A binder for this site on an archaeal DUF2110 family protein had to meet mixed chemistry: acidic and basic side chains lay beside a few nonpolar ones, on a surface made of both helices and loops. Covering such a surface means displacing water from charged groups, which is costly unless they find new partners.

Target sequence: MENVYYFEEKERKDVIKILESEQDDFFKRMGFTVRESDLLGSVRKGYFLYLKANSEELDRAEKKLEGLALKKLMGEEKKIISAAFAREEENAACGMGMIFG

Starting minibinder, 79 residues: SDEYFRKLDEAQNAEELFDVMYVVLSDYNKLRHQMSREAREVFREMRDLLEAVDEGADWREVRRRFRAALEEFIRLMNQ

This is the structural model for those sequences.
């Protein structure tokens, strides 16, 4: 299952601090991908956070993110951006010269 | 492009309007290298309207403005 979040440049430090926390390794163990929106062809300026896990893990992740100024993607935006992340993941698997995030 | 205008008119709330606007913007963003300076300025207005409806602006007023901007944008792209 997938959740995708949008955040602006001004939120980037706070978001990364949670994702890469030394005191709570939840996101490091679960895995996450952050991409600048321009690299995904999005019409919004900023960043996307992509999470792929079971529903229980995604619910826990969302609770840990509650204090951050993230916008959870819904509808057509979620479909389009999720497809961009999935395509990037598929291309990386086919091209063994890339470092997985 | 007649399909875009129909879908804009059919939207019943801010969320439906946002979805239609997002698809329109996403499709035309693929043509960004073909935009004149004037077309890019109108496209920026359209993106600003997407942010406005996402932030809770009056969605019927946003639709009205977006529809007008899209008409102008298409005219500029066809020059």
């Amino acid at each position: 299952m997938e959740n995708v979040y949008y955040f602006e440049e001004k939120e980037r430090k706070d978001v990364i601090k949670i994702l890469e926390s030394e005191q709570d390794d939840f996101f490091k163990r679960m895995g996450f991908t952050v991409r600048e929106s321009d690299l995904l062809g999005s019409v919004r300026k900023g960043y996307f956070l992509y999470l792929k896990a079971n529903s229980e893990e995604l619910d826990r992740a969302e609770k840990k993110l509650e204090g951050l100024a993230l916008k959870k993607l819904m509808g057509e935006e979620k479909k389009i951006i999720s497809a961009a992340f999935a395509r990037e993941e598929e291309n990386a698997a086919c091209g063994m010269g890339m470092i997985f995030g | 492009s007649d399909e875009y205008f129909r879908k804009l008119d059919e939207a019943q709330n801010a969320e439906e309007l946002f979805d239609v606007m997002y698809v329109v913007l996403s499709d035309y963003n693929k043509l960004r290298h073909q935009m004149s300076r004037e077309a890019r300025e109108v496209f920026r207005e359209m993106r600003d309207l997407l942010e406005a409806v996402d932030e809770g602006a009056d969605w019927r007023e946003v639709r009205r403005r977006f529809r007008a901007a899209l008409e102008e944008f298409i005219r500029l792209m066809n020059q």

All structures and changes in binding described here were computed, and none was observed in an experiment.

The starting binder laid its second helix against target residues Gly41 to Arg44, Glu76, Glu77 and Ile80, while its third helix reached target Val43, Arg44 and Lys71. Each trial made substitutions in the running best binder, initially this one.

Trial 1 changed valine 23 to histidine and leucine 50 to phenylalanine. Val23 had rested against target Glu76, and Leu50 had only grazed target Val43. The modelled interface deteriorated sharply, and the starting design was kept. No reliable pose emerged. The two larger rings may have crowded the interface, but their effects could not be separated.

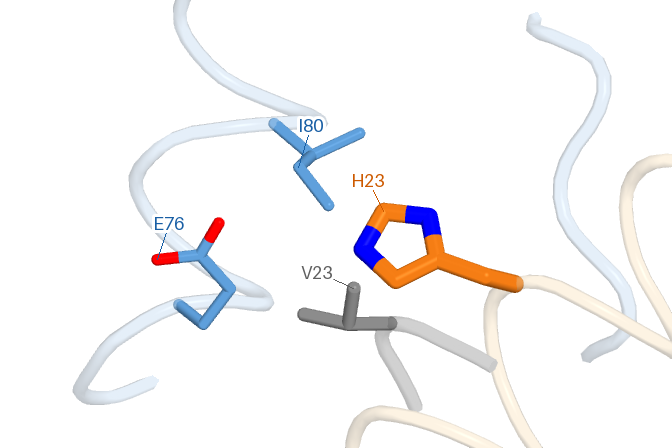
Valine 23 to histidine near target Glu76 and Ile80, with the old side chain gray, the new one orange and target residues blue. Here and below, any dashes link polar atoms that lie close in one sampled model; the text counts only contacts that most of the models share.

Trial 2 changed asparagine 29 to arginine and arginine 47 to valine. Asn29 had hydrogen-bonded to the backbone of target Gly41, and both residues had touched target Val43. The pair was predicted to improve binding and became the running best. Arg29 formed a salt bridge with target Asp38, hydrogen-bonded to the backbone of target Ser42 and lay against target Gly41 and Val43. Val47 just brushed target Val43, and binder Glu51 no longer sat near the like charge of target Glu8. Better charge pairing probably contributed, though neither substitution was tested alone.

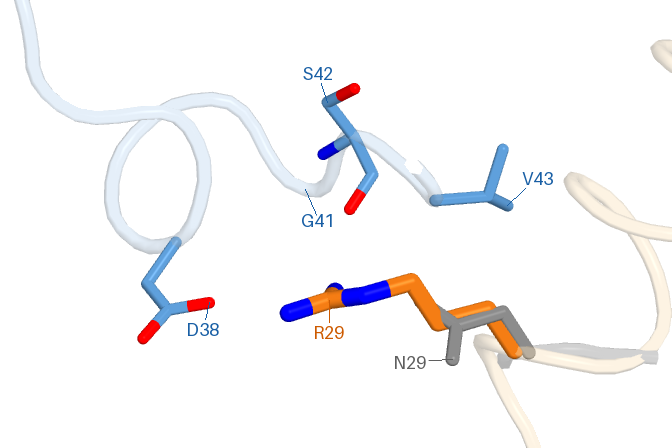
Asparagine 29 to arginine, with target Asp38, Gly41, Ser42 and Val43.

Trial 3 changed glutamate 41 to arginine, at a third-helix position with no lasting target contact. The variant scored about level with the running best and was not kept. Arg41 also found no partner, which likely explained why reversing the charge mattered little.

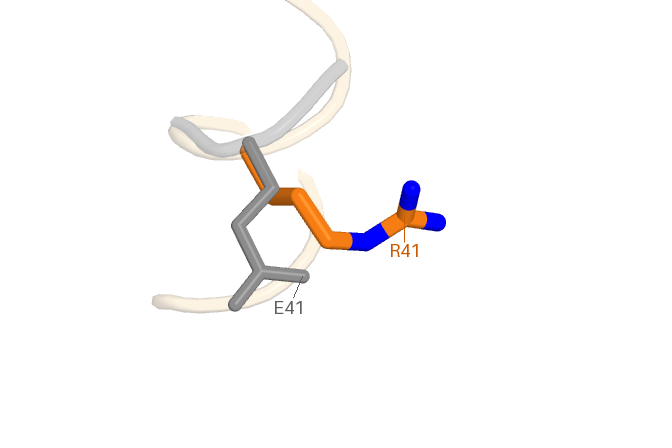
Glutamate 41 to arginine, with no target residue close enough to be drawn.

Trial 4 changed tyrosine 22 to leucine and glutamate 55 to tyrosine. Tyr22, on the second helix, had hydrogen-bonded to target Ser42 and pressed against target Val43, Glu77 and Ile80, while Glu55 had skimmed target Lys71. The calculation strongly disfavored the pair, which was dropped. The binder took a different pose, with Leu22 against target Ala83, Ala84, Arg87 and Ile99, and Tyr55 without a steady partner. Leucine, lacking both ring and hydroxyl, may have been unable to anchor the original arrangement.

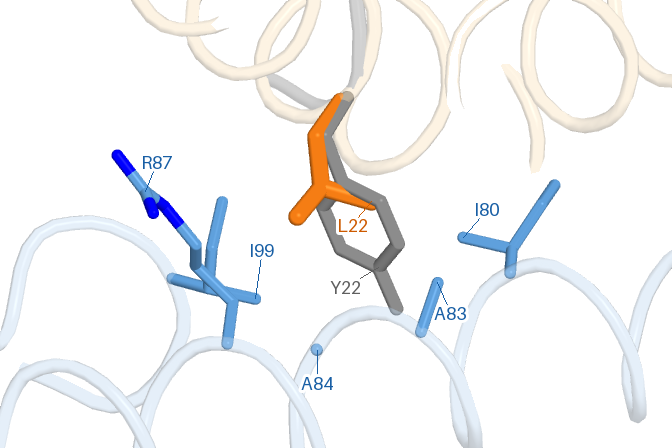
Tyrosine 22 to leucine, with the old binder laid onto the new pose beside target Ile80, Ala83, Ala84, Arg87 and Ile99.

Trial 5 changed phenylalanine 18 to tyrosine and leucine 25 to isoleucine, both on the second helix. Phe18 had lain against target Arg44 and Glu77, and Leu25 against target Val43. The variant scored below the running best and was set aside. Tyr18 hydrogen-bonded to both charged residues, and Ile25 and binder Val47 touched target Val43. However, binder Tyr22 and Arg29 lost their hydrogen bonds to target Ser42, and Tyr22 also left target Val43. The gains apparently did not repay this disturbance along the target loop.

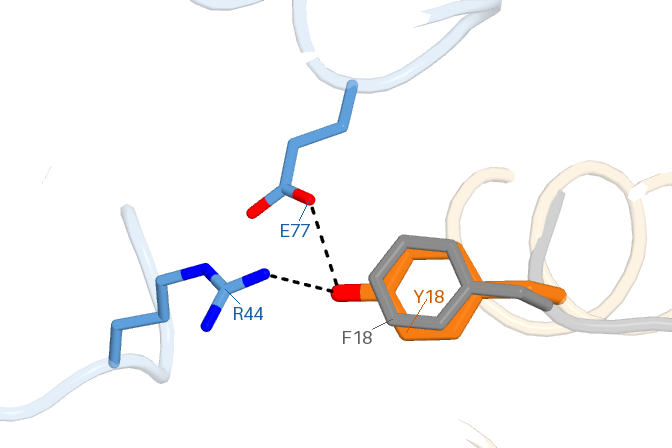
Phenylalanine 18 to tyrosine, with target Arg44 and Glu77.

Trial 6 changed glutamate 51 to phenylalanine on the third helix, where Glu51 had lightly touched target Arg44. In this design the substitution was expected to hurt binding badly, and it was not kept. The binder could not be placed with confidence, so there were no contacts to explain the result.

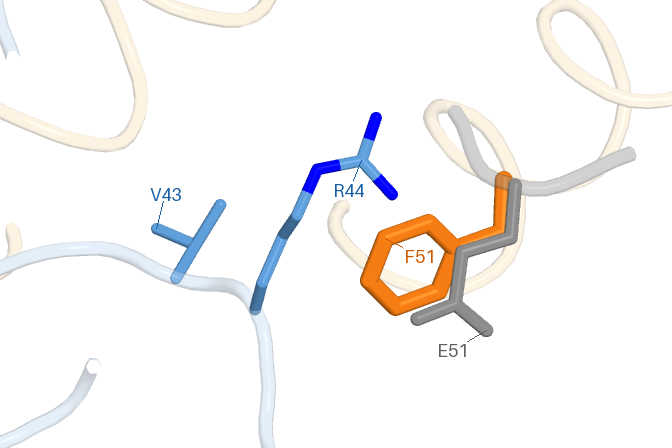
Glutamate 51 to phenylalanine, with target Val43 and Arg44.

Trial 7 changed tyrosine 22 to leucine and arginine 29 to serine. Both old residues had hydrogen-bonded to target Ser42, and Arg29 had also paired with target Asp38. The variant scored far below the running best and was discarded. It had no dependable pose, plausibly because two anchors went at once: leucine offers no hydroxyl, and serine has neither arginine's reach nor its charge.

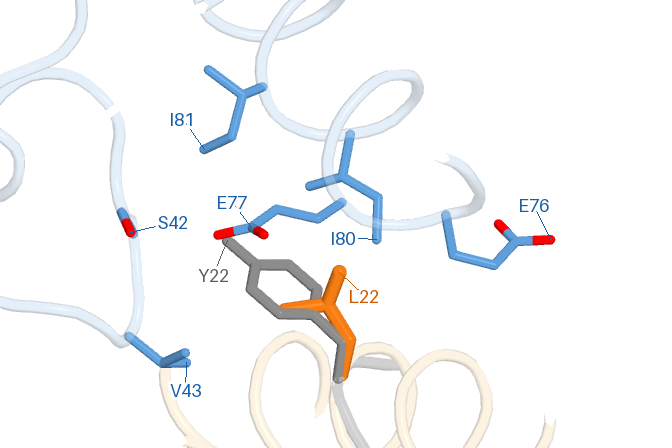
Tyrosine 22 to leucine, laid onto the earlier pose near target Ser42, Val43, Glu77 and Ile80.

Trial 8 changed aspartate 54 to glutamate. From the third helix, Asp54 had formed salt bridges with target Arg44 and Lys71. The modelled interface improved, making this the running best. Glu54 kept both bridges and also lay along target Lys71, while binder Phe43 and Val47 settled against target Val43. The extra methylene seemed to allow a closer fit, outweighing a new approach to the like charge of target Glu77.

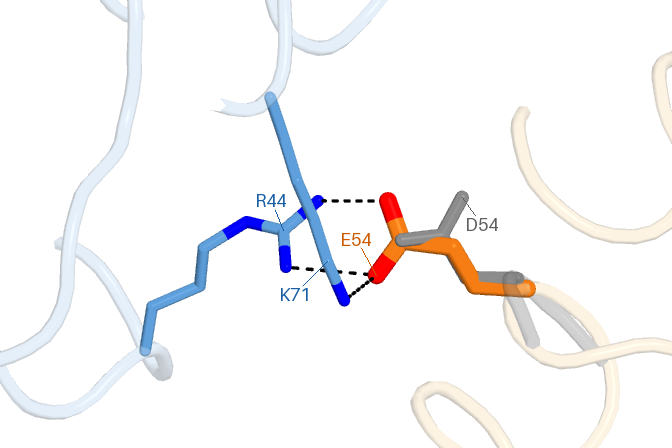
Aspartate 54 to glutamate, with target Arg44 and Lys71.

Trial 9 changed aspartate 19 to asparagine and glutamate 41 to arginine. Asp19, on the second helix, had touched target Glu76 and hydrogen-bonded to its backbone, whereas Glu41 had no steady partner. The pair was predicted to impair binding severely and was dropped. Asn19 preserved the local contacts and Arg41 stayed free, but binder Leu25 and Val47 came away from target Val43, and binder Glu54 no longer lay along target Lys71. Suspicion fell on Asn19, since Arg41 alone had been neutral, albeit in an earlier design.

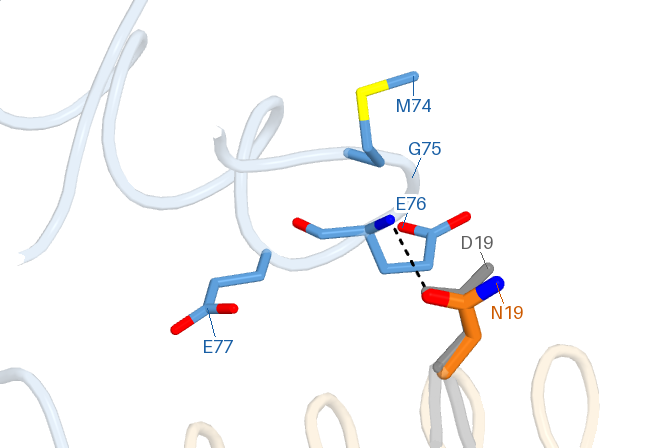
Aspartate 19 to asparagine, with target Met74, Gly75, Glu76 and Glu77.

Trial 10 changed aspartate 19 to valine, again at the contact with target Glu76. The calculation heavily disfavored it, and Asp19 stayed. No trustworthy pose was found. One reading of both trials at this position was that the target backbone preferred a charged hydrogen-bond acceptor: asparagine's amide is a weaker acceptor, and valine's side chain cannot accept at all.

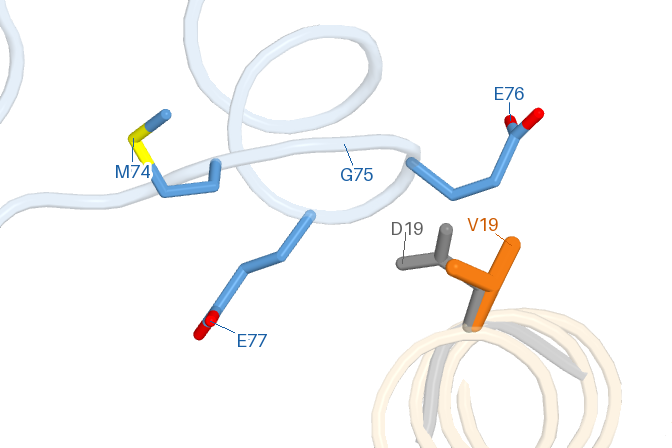
Aspartate 19 to valine, laid onto the earlier pose beside target Met74 to Glu77.

Trial 11 changed tyrosine 22 to asparagine and valine 23 to serine. Tyr22 had spanned target Ser42, Val43, Glu77 and Ile80, and Val23 had leaned on target Glu76. The modelled interface deteriorated greatly, and neither substitution was kept. The pose was uncertain, but two smaller polar side chains probably could not replace the lost nonpolar surface.

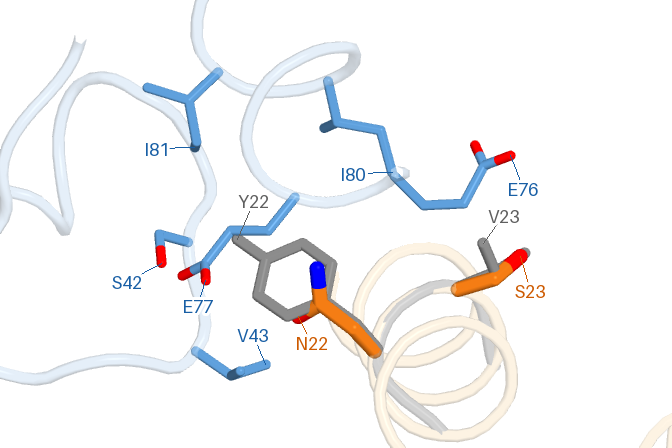
Tyrosine 22 to asparagine and valine 23 to serine, laid onto the earlier pose near target Ser42, Val43, Glu76, Glu77 and Ile80.

Trial 12 changed glutamate 55 to glycine, removing a side chain that had only grazed target Lys71. Predicted binding was essentially unchanged, and the running best stood. Gly55 made no steady contact, while binder Arg29 gained a hydrogen bond to the backbone of target Asp38. The glutamate therefore seemed to contribute little.

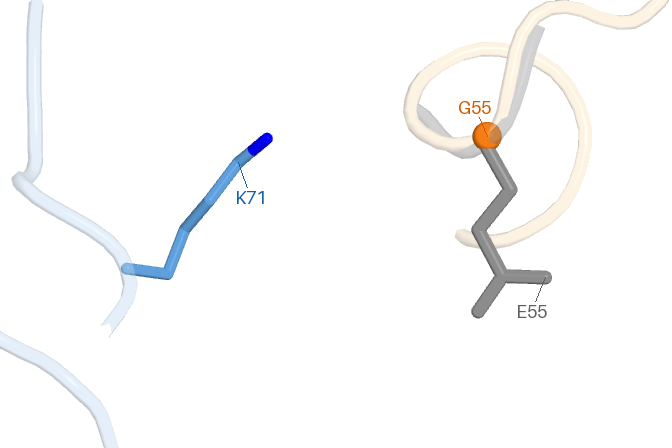
Glutamate 55 to glycine, with target Lys71.

Trial 13 changed tyrosine 22 to arginine, replacing the ring that had linked target Ser42 and Val43 with target Glu77 and Ile80. The variant scored far below the running best and was not kept. Although it gave no reliable pose, this single substitution isolated position 22. A flexible cation apparently could not stand in for the flat ring and its hydroxyl, even with target glutamates nearby.

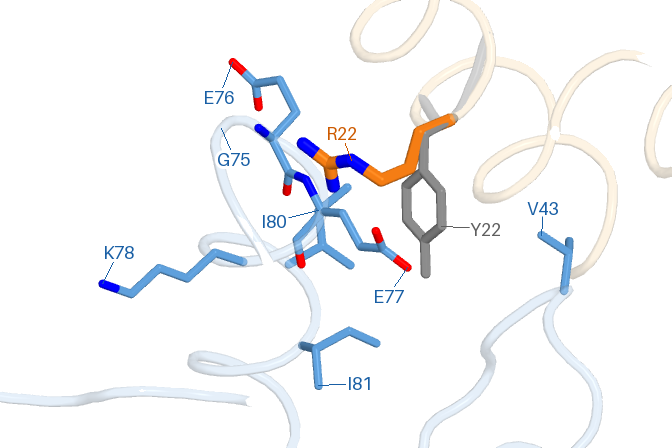
Tyrosine 22 to arginine, laid onto the earlier pose near target Val43, Glu76, Glu77 and Ile80.

Trial 14 changed glutamate 51 to phenylalanine, in a design where Glu51 had no lasting target contact. The calculation favored the variant, which became the running best. Phe51 lay against target Val43 and Arg44, a plausible fit for a ring beside a nonpolar side chain and a long arginine. Binder Arg29 gained a hydrogen bond to the backbone of target Asp38, while binder Leu25 left target Val43. The only sequence difference from trial 6 was binder Glu54 in place of aspartate, which may have seated the third helix so that the ring could fit.

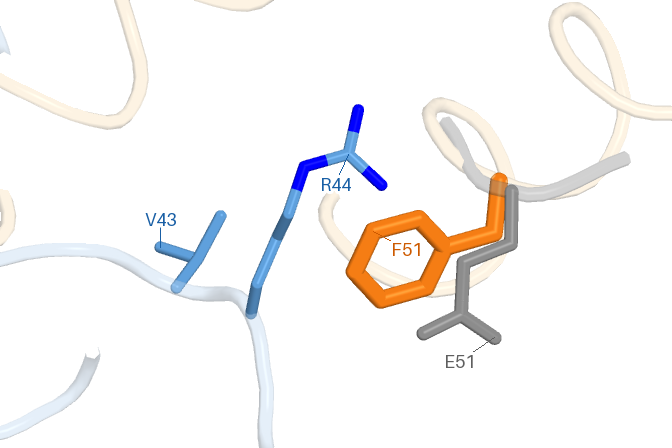
Glutamate 51 to phenylalanine, beside target Val43 and Arg44.

Trial 15 changed glutamate 54 to lysine. Glu54 had bridged target Arg44 and Lys71 while lying near target Glu77. The reversal was expected to hurt binding greatly, so Glu54 stayed. No pose could be assigned with confidence. Lysine presumably turned two salt bridges into repulsions, which any attraction to target Glu77 could not offset.

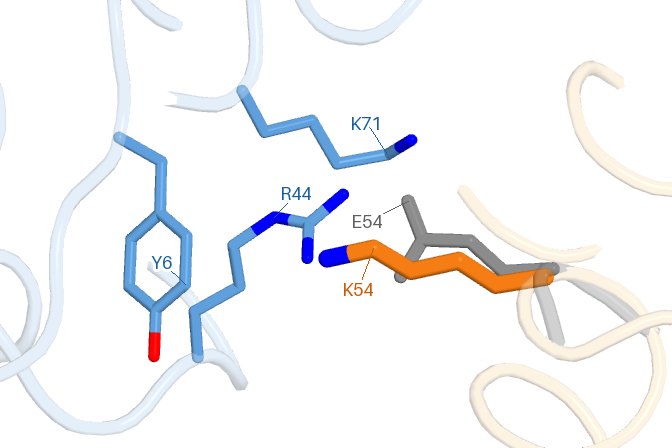
Glutamate 54 to lysine, laid onto the earlier pose with target Tyr6, Arg44 and Lys71.

Trial 16 changed tyrosine 22 to arginine and phenylalanine 51 to aspartate. Tyr22 had hydrogen-bonded to target Ser42 and touched target Glu77 and Ile80, and Phe51 had covered target Val43 and Arg44. The pair was predicted to impair binding severely and was discarded. There was no dependable pose, probably because charges had replaced two contacting rings. Arg22 alone had already been strongly disfavored, so the share due to Asp51 remained unknown.

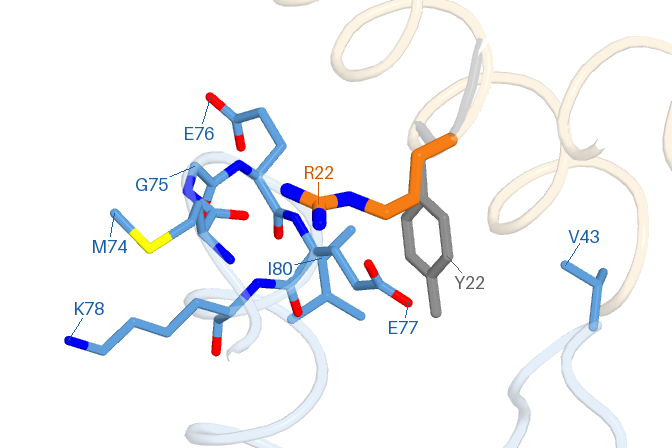
Tyrosine 22 to arginine, laid onto the earlier pose near target Val43, Met74, Glu77 and Ile80.

The overall best design came from trial 14. It carried asparagine 29 to arginine, arginine 47 to valine, glutamate 51 to phenylalanine and aspartate 54 to glutamate. It scored far above the starting design, and its interface was predicted with confidence.

Final sequence: SDEYFRKLDEAQNAEELFDVMYVVLSDYRKLRHQMSREAREVFREMVDLLFAVEEGADWREVRRRFRAALEEFIRLMNQ

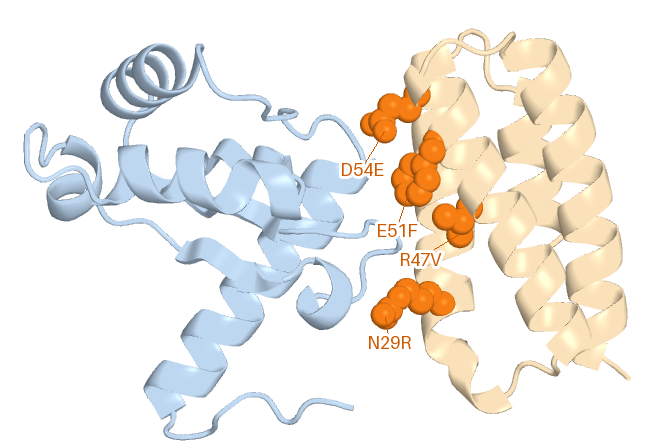
The whole final complex, with the target pale blue, the binder pale orange and side chains that differ from the start as orange spheres.

On the binder's second helix, the predictions favored aspartate at 19 for the backbone of target Glu76, and tyrosine at 22 to hydrogen-bond to target Ser42 while resting on target Glu77 and Ile80. Nonpolar Phe18 and Val23 flanked them, though neither was tested alone. A long cation at 29, introduced together with Val47, reached target Asp38 and the neighboring backbone. On the third helix, the predictions favored glutamate at 54 for target Arg44 and Lys71, and nonpolar side chains at 43, 47 and 51 around target Val43, with Phe51 favored only once Glu54 was present. Binder positions 41 and 55 appeared to matter little. The changes to avoid, by these calculations, were replacing binder Tyr22, removing the carboxylate at 19, placing a positive charge at 54, and adding hydrogen bonds at the expense of those to target Ser42.